Editing an antibody Fv against a Halomonas cupin domain protein

The starting design was an antibody Fv modelled against a cupin domain-containing protein from Halomonas, possibly a single domain of the full protein. All structures here were predicted, and each outcome came from comparing computed interfaces, with nothing measured.

Target sequence: MGAGFARWEGAEVAWTVLYDEVIFVIEGELEVTAAGETHRVTPGQMLWIPEGTELIYGGQALFGYALYPGNWKALHGME

Starting Fv: VH: EVQLVESGGGLVKPGGSLKLSCAASGFTFSKYQMSWVRQTPEKRLELVAHILRRGLFTYYPDTVKGRFTISRDNAKNTLYLQMSSLKSEDTAMYYCTRDEGPGIPFAYWGQGTTLTVSS VL: DIVMTQSHKFMSTSVGDRVSITCKASQDIQDYLAWYQQRPGQSPKLLIYSADTRFTGVPDRFTGSGSGTDFTFTISSVQAEDLAVYYCQQYFRLPTTFGGGTKLEIK

Co-folded model of the target and the binder:
């Protein structure tokens, strides 16, 4: 299990998620676009993102996250 | 060694269609997101299409949206670009690129295949 | 779309010179900036990403700097094989966009 906080500051990043992930927005609004729909995650909301989801991260937010497995970078040869 | 080999370019009349292929080798194709990037006769570089690992998400700039379709066959290690309603402005060298993911863009490029759209 | 401007289409230099190529973004792109080299008859080659990080195998005479909107690519001592067109690229927002290129020529 990995966990932390991140700040997203307007970058638009397309990504295939290599872990199961939960995101909790603390400040601002995180945008997650998947399957043609944009989900806006605001403070007090959480979003479940299963492994293999293809998405764009966007918006401006401070958020917390938890993900599994914590060694996903090693498992995918990204270290 | 990473290799990307484009094919399928040629001469097409305006309004025509053509499908490009990119054969990938030397890496696990299904682990990488891919793009088509073109270079115009004026030497400008432009994103044409982007596709993620599983092919469930694709992106097109407005200039080609609705006319071009990017796809991939991970079992055959092949990237495709289906082009239709071709215009003279689509004349370019078309490159297949491997995107390294967030933080490192187009690290590997093929040699390109030329499309000419002319009446 | 984010417009990337390379104000000099051509620059003249001599082998051994220090040369700098500039790139300006139409809005803040943080450090989501890459530099590419394209020699005549070849495909583009990634040199720098994240504004200042050399890609694997790139000689240390190639450096990048800047953040936000103003970026600089520098060759500390130009070699004959460095005569090429150099492109900047932003990957902060979709679609990713490129500068118009700067052709480095020897006098």
């Amino acid at each position: 299990m990995g966990a932390g906080f991140a700040r997203w500051e307007g970058a638009e990043v397309a990504w295939t998620v290599l872990y199961d992930e939960v995101i909790f927005v603390i400040e601002g609004e995180l945008e997650v676009t998947a399957a043609g729909e944009t989900h806006r995650v605001t403070p007090g909301q959480m979003l479940w993102i299963p492994e293999g989801t293809e998405l764009i991260y966007g918006g401006q937010a401070l958020f917390g996250y938890a993900l599994y497995p914590g060694n996903w970078k090693a498992l995918h040869g990204m270290e | 060694e990473v290799q990307l080999v484009e094919s399928g370019g040629g001469l097409v009349k305006p309004g025509g269609s053509l499908k490009l292929s990119c054969a990938a080798s030397g890496f696990t194709f299904s682990k990488y997101q891919m793009s088509w990037v073109r270079q115009t006769p004026e030497k400008r570089l432009e994103l044409v299409a982007h596709i993620l690992r599983r092919g469930l998400f694709t992106y097109y700039p407005d200039t080609v949206k609705g006319r071009f379709t990017i796809s991939r066959d991970n079992a055959k290690n092949t990237l495709y670009l289906q082009m239709s309603s071709l215009k003279s402005e689509d004349t370019a060298m078309y490159y297949c690129t491997r995107d390294e993911g967030p933080g490192i863009p187009f690290a590997y490029w093929g040699q390109g295949t030329t499309l000419t759209v002319s009446s | 779309d984010i417009v990337m401007t390379q104000s000099h289409k051509f620059m003249s230099t001599s082998v051994g010179d220090r040369v700098s190529i500039t790139c300006k973004a139409s809005q803040d792109i943080q450090d989501y900036l890459a530099w590419y080299q394209q020699r005549p008859g070849q495909s583009p080659k990634l040199l720098i990403y994240s504004a200042d990080t050399r890609f694997t195998g790139v000689p240390d005479r190639f450096t990048g700097s800047g953040s936000g909107t103003d970026f600089t690519f520098t060759i500390s001592s130009v070699q004959a094989e460095d005569l090429a067109v150099y492109y900047c690229q932003q990957y902060f927002r979709l679609p990713t966009t490129f500068g118009g290129g700067t052709k480095l020529e020897i006098k």

HC and LC mark the heavy and light chains, each numbered sequentially instead of by an antibody scheme. HC CDR-H2 lay across the target strands carrying Ala14 to Thr16 and Glu54 to Ile56, with its backbone hydrogen bonding to the side chain of target Glu54. HC Pro102 in CDR-H3 rested against target Trp15. LC CDR-L1 and CDR-L3 held the target stretch from Glu9 to Glu12.

The first design was HC L52F. The original leucine, in CDR-H2, sat against target Ala14, Trp15 and Glu54. This edit was predicted to be harmful. Phenylalanine kept those neighbors and reached target Leu55, but HC Arg53 lost its backbone hydrogen bond to target Glu54, and HC Arg54 stopped resting against that glutamate. The larger ring probably disturbed the seating of the loop.

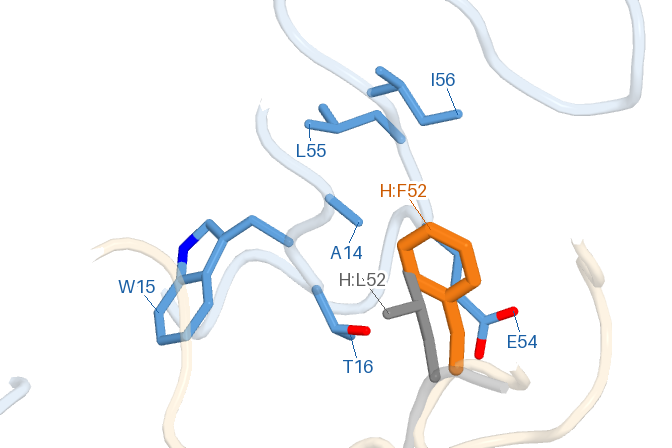
HC L52F near target Ala14, Trp15, Glu54 and Leu55, with the old side chain gray, the new one orange and target residues blue. Each close-up shows one of several predicted models, with close polar atoms joined by dashes; a bond that most other predictions lack is treated as absent in the text.

HC F57L changed a CDR-H2 phenylalanine that touched target Ile56 and bonded to target Glu54 through its backbone. The design outperformed the start in silico and became the current lead. Leucine kept both interactions and also lay against target Glu54 and Leu55. A smaller, branched hydrophobic side chain seemed to settle closer to this strand than the flat ring had.

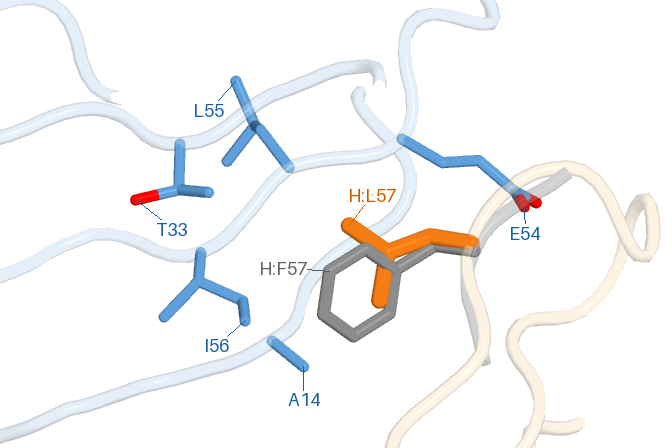
HC F57L beside target Glu54, Leu55 and Ile56.

HC L52T put a small polar residue in place of the leucine touching target Ala14, Trp15 and Glu54. By the model, it was less likely to bind than the current lead. Threonine hydrogen bonded to target Glu54 but no longer reached Ala14 or Trp15, and HC Leu57 lost its backbone bond to the glutamate. The new bond apparently could not repay those losses.

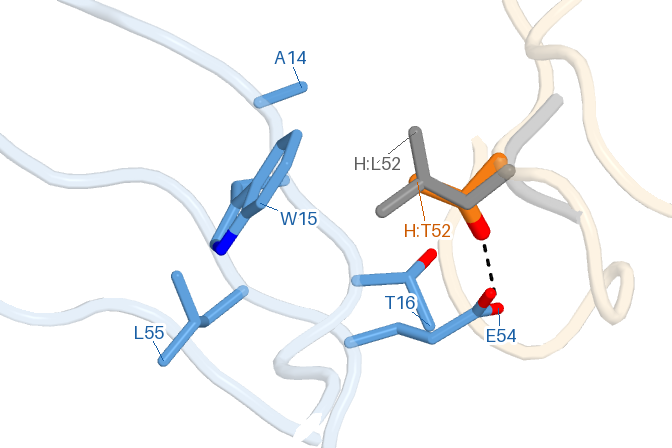
HC L52T with target Ala14, Trp15 and Glu54.

The next design combined HC L52R + R53M + P102M with LC R93T. In the current lead, HC Leu52 touched target Ala14, Trp15 and Glu54, while HC Arg53 lay on target Thr16 and Leu18 and made a backbone bond to Glu54. HC Pro102 met target Val13 and Trp15, and LC Arg93 bonded to the backbone of target Gly10 and leaned on Glu12. The combination was computed to be strongly unfavorable. The model could not place the Fv reliably, so there were no new contacts to read, and no single edit could be blamed.

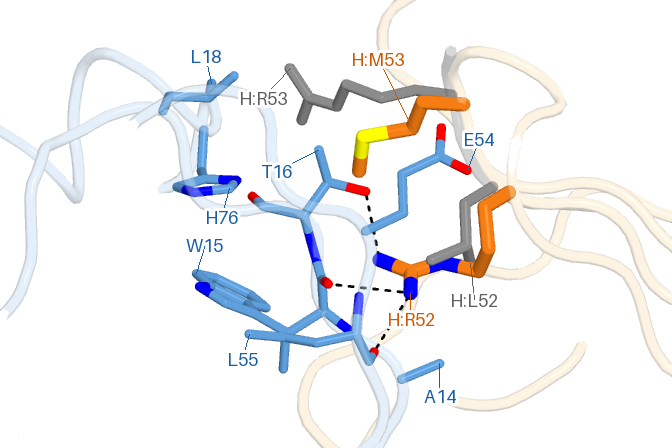
HC L52R + R53M near target Ala14, Trp15, Thr16, Leu18 and Glu54.

HC L52K set a positive charge where leucine met target Ala14, Trp15 and Glu54. It underperformed the current lead by a wide margin in silico, again without a dependable binding pose. Lysine might have seemed a natural partner for the glutamate, but a charged group is costly to bury, and this spot was probably too enclosed for one.

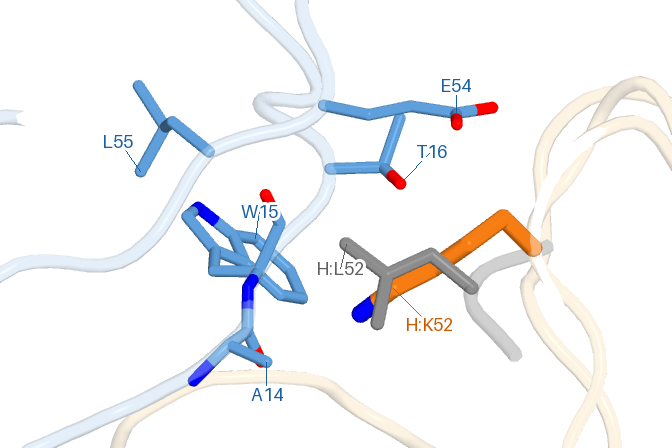
HC L52K among target Ala14, Trp15 and Glu54.

LC L94Y replaced a CDR-L3 leucine that touched target Ile56 and made a backbone hydrogen bond to target Glu12. The edit was predicted to be harmless, with no real gain, and was not kept. Tyrosine preserved both interactions and also rested against Glu12. The position appeared to have room for a ring without rewarding it.

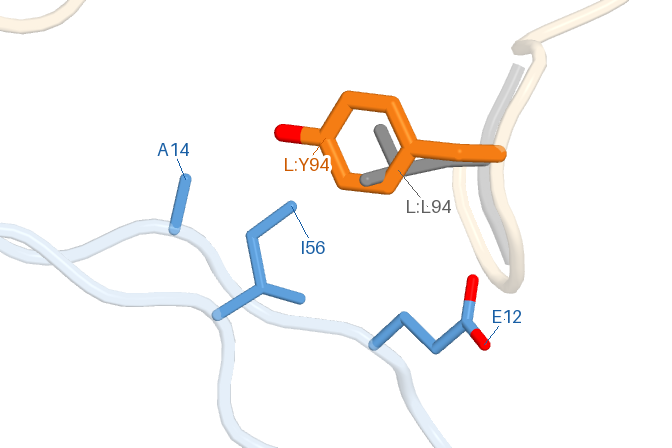
LC L94Y next to target Glu12 and Ile56.

HC L52H tried an imidazole ring in place of the leucine lying against target Ala14, Trp15 and Glu54. The model made this design much less likely to bind. Histidine retained those contacts and bonded to the backbone of target Trp15 and Leu55, while HC Gln33 gained a bond to the Trp15 backbone and HC His50 reached target Ala14. However, HC Arg53 lost its backbone bond to target Glu54, and HC Arg54 came away from target Thr16 and Glu54. The losses resembled those with phenylalanine, and burying a polar ring may have added to the cost.

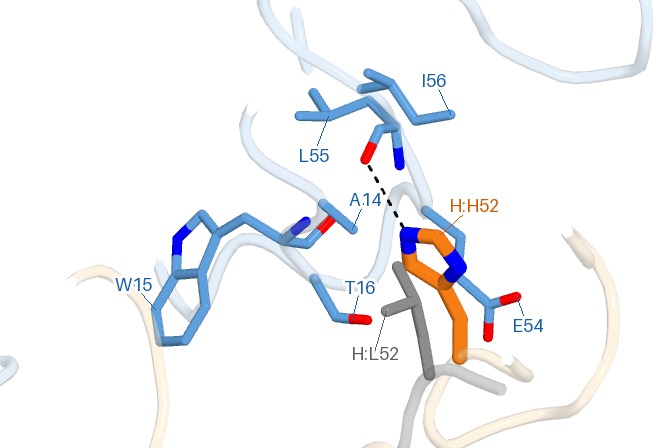
HC L52H with target Ala14, Trp15, Glu54 and Leu55.

HC R54Y + G101F was then tried together with LC F92Y + L94I. HC Arg54 had touched target Thr16, Gly52 and Glu54, bonding to the Gly52 backbone and, through its own backbone, to Glu54. HC Gly101 in CDR-H3 had no consistent contact. LC Phe92 had covered target Gly10 and Ala11 and paired backbones with Glu12, and LC Leu94 had touched target Ile56 and bonded to Glu12. The set was computed to be favorable, and it became the current lead.

HC Tyr54 kept the arginine's contacts except the bond to target Gly52. HC Phe101 reached target Trp15 and Met78, a hydrophobic surface well suited to an aromatic ring. LC Tyr92 added a hydrogen bond to the backbone of target Glu9, and LC Ile94 added side-chain contact with target Glu12. Any of these could have contributed, since the edits came together.

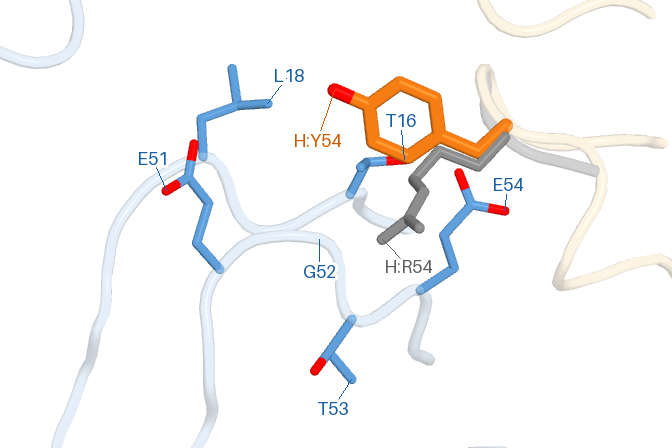
HC R54Y near target Thr16, Leu18, Gly52 and Glu54.

HC L52Y brought a phenol ring to the site where leucine contacted target Ala14, Trp15 and Glu54. It was predicted to be very harmful, and the model found no trustworthy arrangement of the complex. Along with the earlier substitutions, this suggested a snug, nonpolar site that tolerated neither extra bulk nor polar groups.

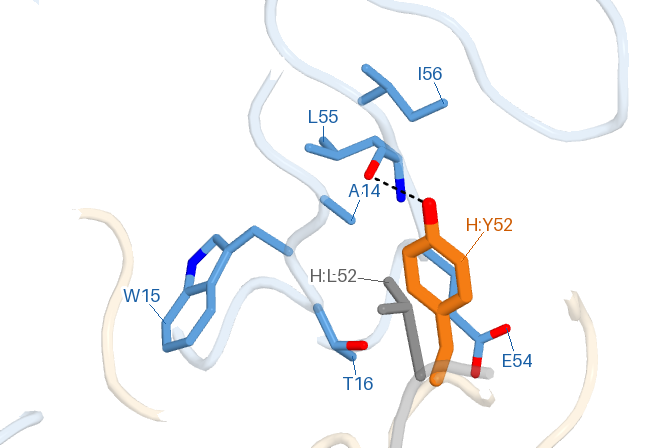
HC L52Y beside target Ala14, Trp15 and Glu54.

HC K31Y changed a CDR-H1 lysine that only grazed target His76 and Gly77. The design performed about level with the current lead in silico and was set aside. Tyrosine lay against His76, but a contact at this edge of the interface seemed to count for little.

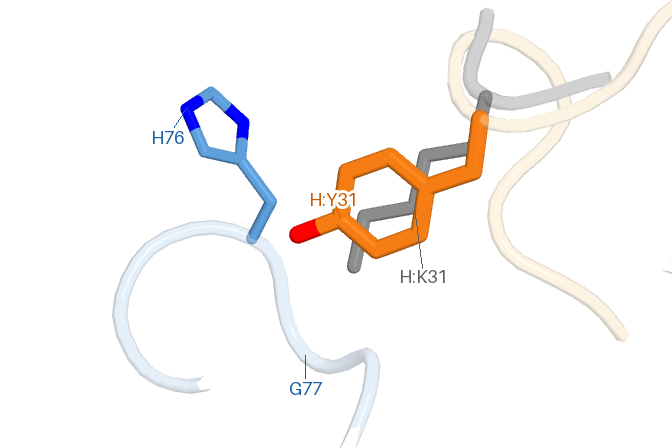
HC K31Y near target His76 and Gly77.

HC L57Q swapped out the leucine that lay along target Glu54, Leu55 and Ile56 and made a backbone bond to Glu54. This was computed to be unfavorable. Glutamine gained a hydrogen bond to the backbone of target Thr33 and kept the other interactions, except the one with Leu55. Phenylalanine had also missed Leu55, so close hydrophobic contact there may explain why leucine did best.

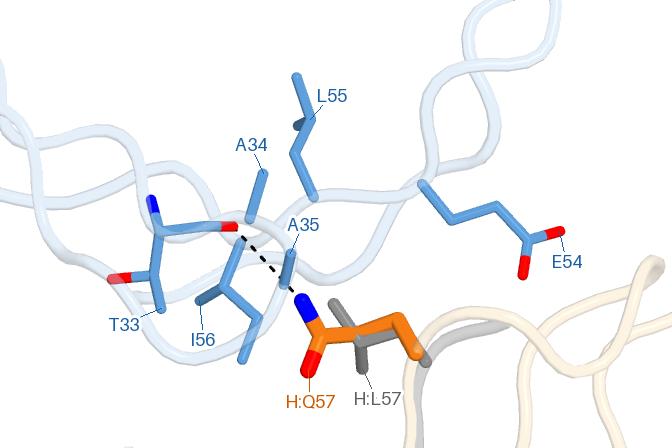
HC L57Q with target Thr33, Glu54, Leu55 and Ile56.

HC R53L replaced the CDR-H2 arginine that stretched over target Thr16 and Leu18 while its backbone bonded to target Glu54. By the model, this design was more likely to bind, and it took over as the current lead. Leucine kept the Thr16 contact and the backbone bond but did not reach Leu18, so its own contacts did not explain the gain. Possibly a compact, uncharged side chain cost less to bury and left more room for its neighbors.

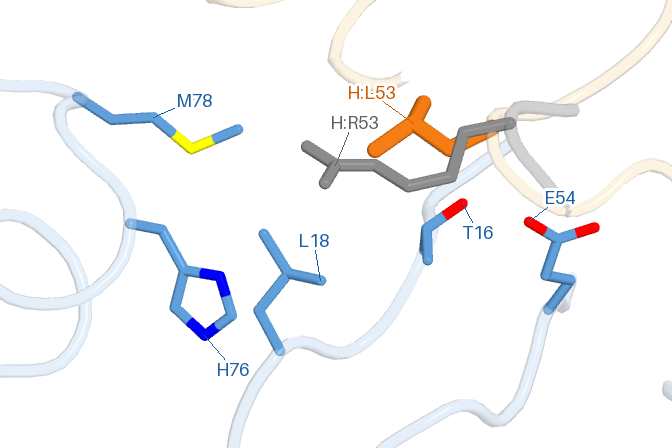
HC R53L near target Thr16, Leu18 and Glu54.

LC I94N put an amide where isoleucine touched target Glu12 and Ile56 and made a backbone bond to Glu12. It underperformed the current lead in silico. Asparagine kept the backbone bond and added a side-chain bond to Glu12, but no longer rested on either residue. Leucine, tyrosine and isoleucine had all reached Ile56, which pointed to that hydrophobic contact as the important loss.

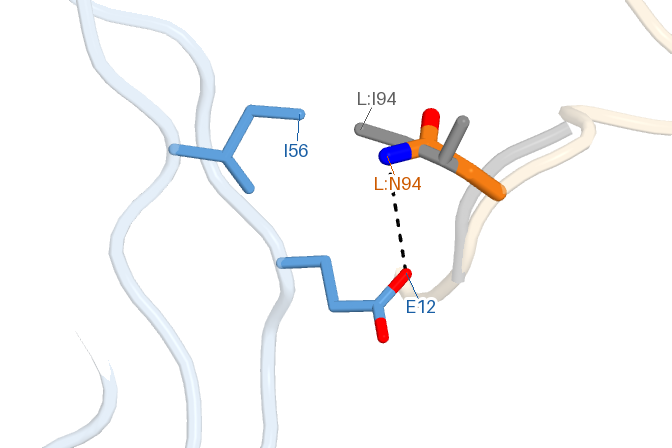
LC I94N beside target Glu12 and Ile56.

HC L53W enlarged the leucine that sat on target Thr16 and bonded to target Glu54 through its backbone. The edit was predicted to be harmful. Tryptophan kept both and reached target Leu18, but HC Tyr54 lost the contact it had by then formed with Leu18, and HC Lys31 lost a bond to the backbone of target His76. The indole probably crowded its neighbors, consistent with leucine also beating the long arginine here.

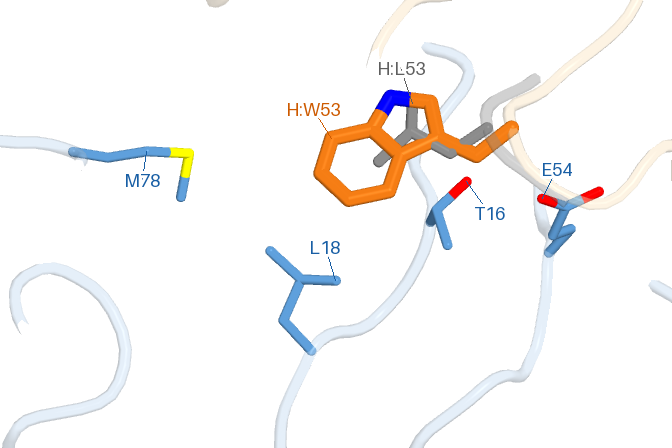
HC L53W with target Thr16, Leu18 and Glu54.

HC Y54I replaced the tyrosine that spanned target Thr16, Leu18, Gly52 and Glu54 and made a backbone bond to Glu54. The model rated it less likely to bind than the current lead. Isoleucine held only the interactions with Glu54. It was probably too short to cross this surface, as both arginine and tyrosine had done.

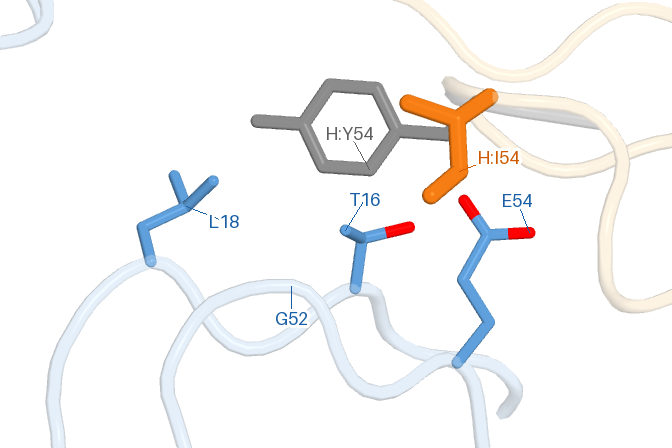
HC Y54I near target Thr16, Leu18, Gly52 and Glu54.

LC Y91F removed the hydroxyl from a CDR-L3 tyrosine that had only slight contact with target Glu12. It was computed to be neutral and was not carried forward. Phenylalanine stayed just as marginal, suggesting that the hydroxyl did little at the interface.

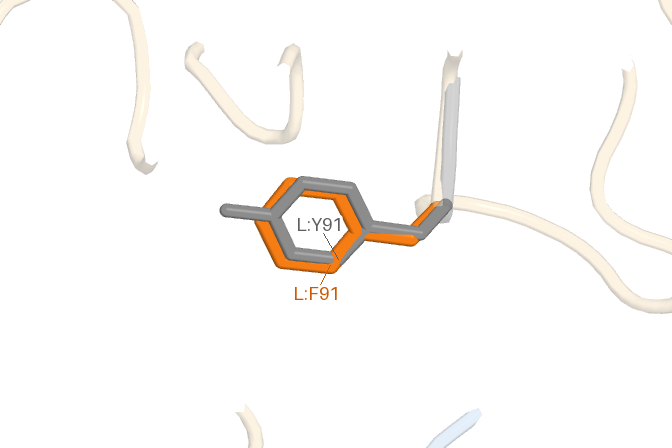
HC-independent edit LC Y91F, with no target residue close enough to be drawn.

The best design overall was the one reached with HC R53L, carrying HC R53L + R54Y + F57L + G101F and LC F92Y + L94I. It far outperformed the start in silico, and its interface was predicted with confidence.

Final Fv: VH: EVQLVESGGGLVKPGGSLKLSCAASGFTFSKYQMSWVRQTPEKRLELVAHILLYGLLTYYPDTVKGRFTISRDNAKNTLYLQMSSLKSEDTAMYYCTRDEFPGIPFAYWGQGTTLTVSS VL: DIVMTQSHKFMSTSVGDRVSITCKASQDIQDYLAWYQQRPGQSPKLLIYSADTRFTGVPDRFTGSGSGTDFTFTISSVQAEDLAVYYCQQYYRIPTTFGGGTKLEIK

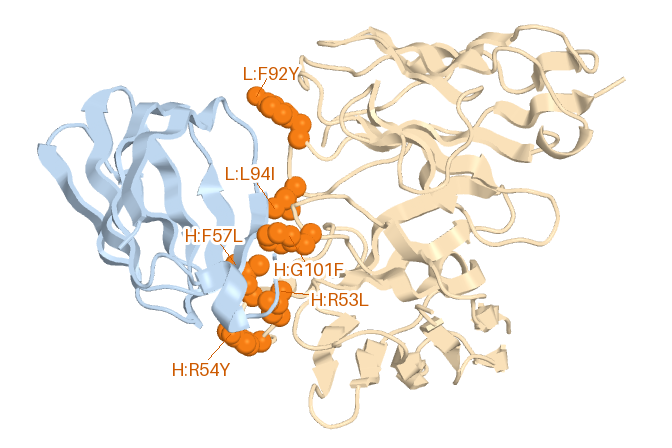
The final complex, with the target pale blue, the binder pale orange and side chains that differ from the start as orange spheres.

For this target, the predictions favored a CDR-H2 loop that surrounded target Glu54 with backbone hydrogen bonds, running from HC Leu53 to Leu57 in the final design. They favored leucine at HC 52 against target Ala14 and Trp15, where every replacement tried did worse. HC 53 suited a compact hydrophobic residue over target Thr16, HC 54 a side chain long enough to reach target Thr16 and Gly52, and HC 57 a leucine along target Leu55 and Ile56.

The favored design also placed HC Phe101 against target Trp15, Trp72 and Met78, and LC Tyr92 along target Glu9 to Glu12, although neither edit was tested alone. LC Gln30 and Arg93 bonded to the target backbone in that same stretch, and LC 94 did best with enough nonpolar surface to meet target Ile56. The edits tried at HC 31 and LC 91 made little difference. The predictions argued against rings or charges at HC 52, excess bulk at HC 53, and trading hydrophobic contact for a side-chain hydrogen bond, which was unfavorable at HC 52, HC 57 and LC 94 alike.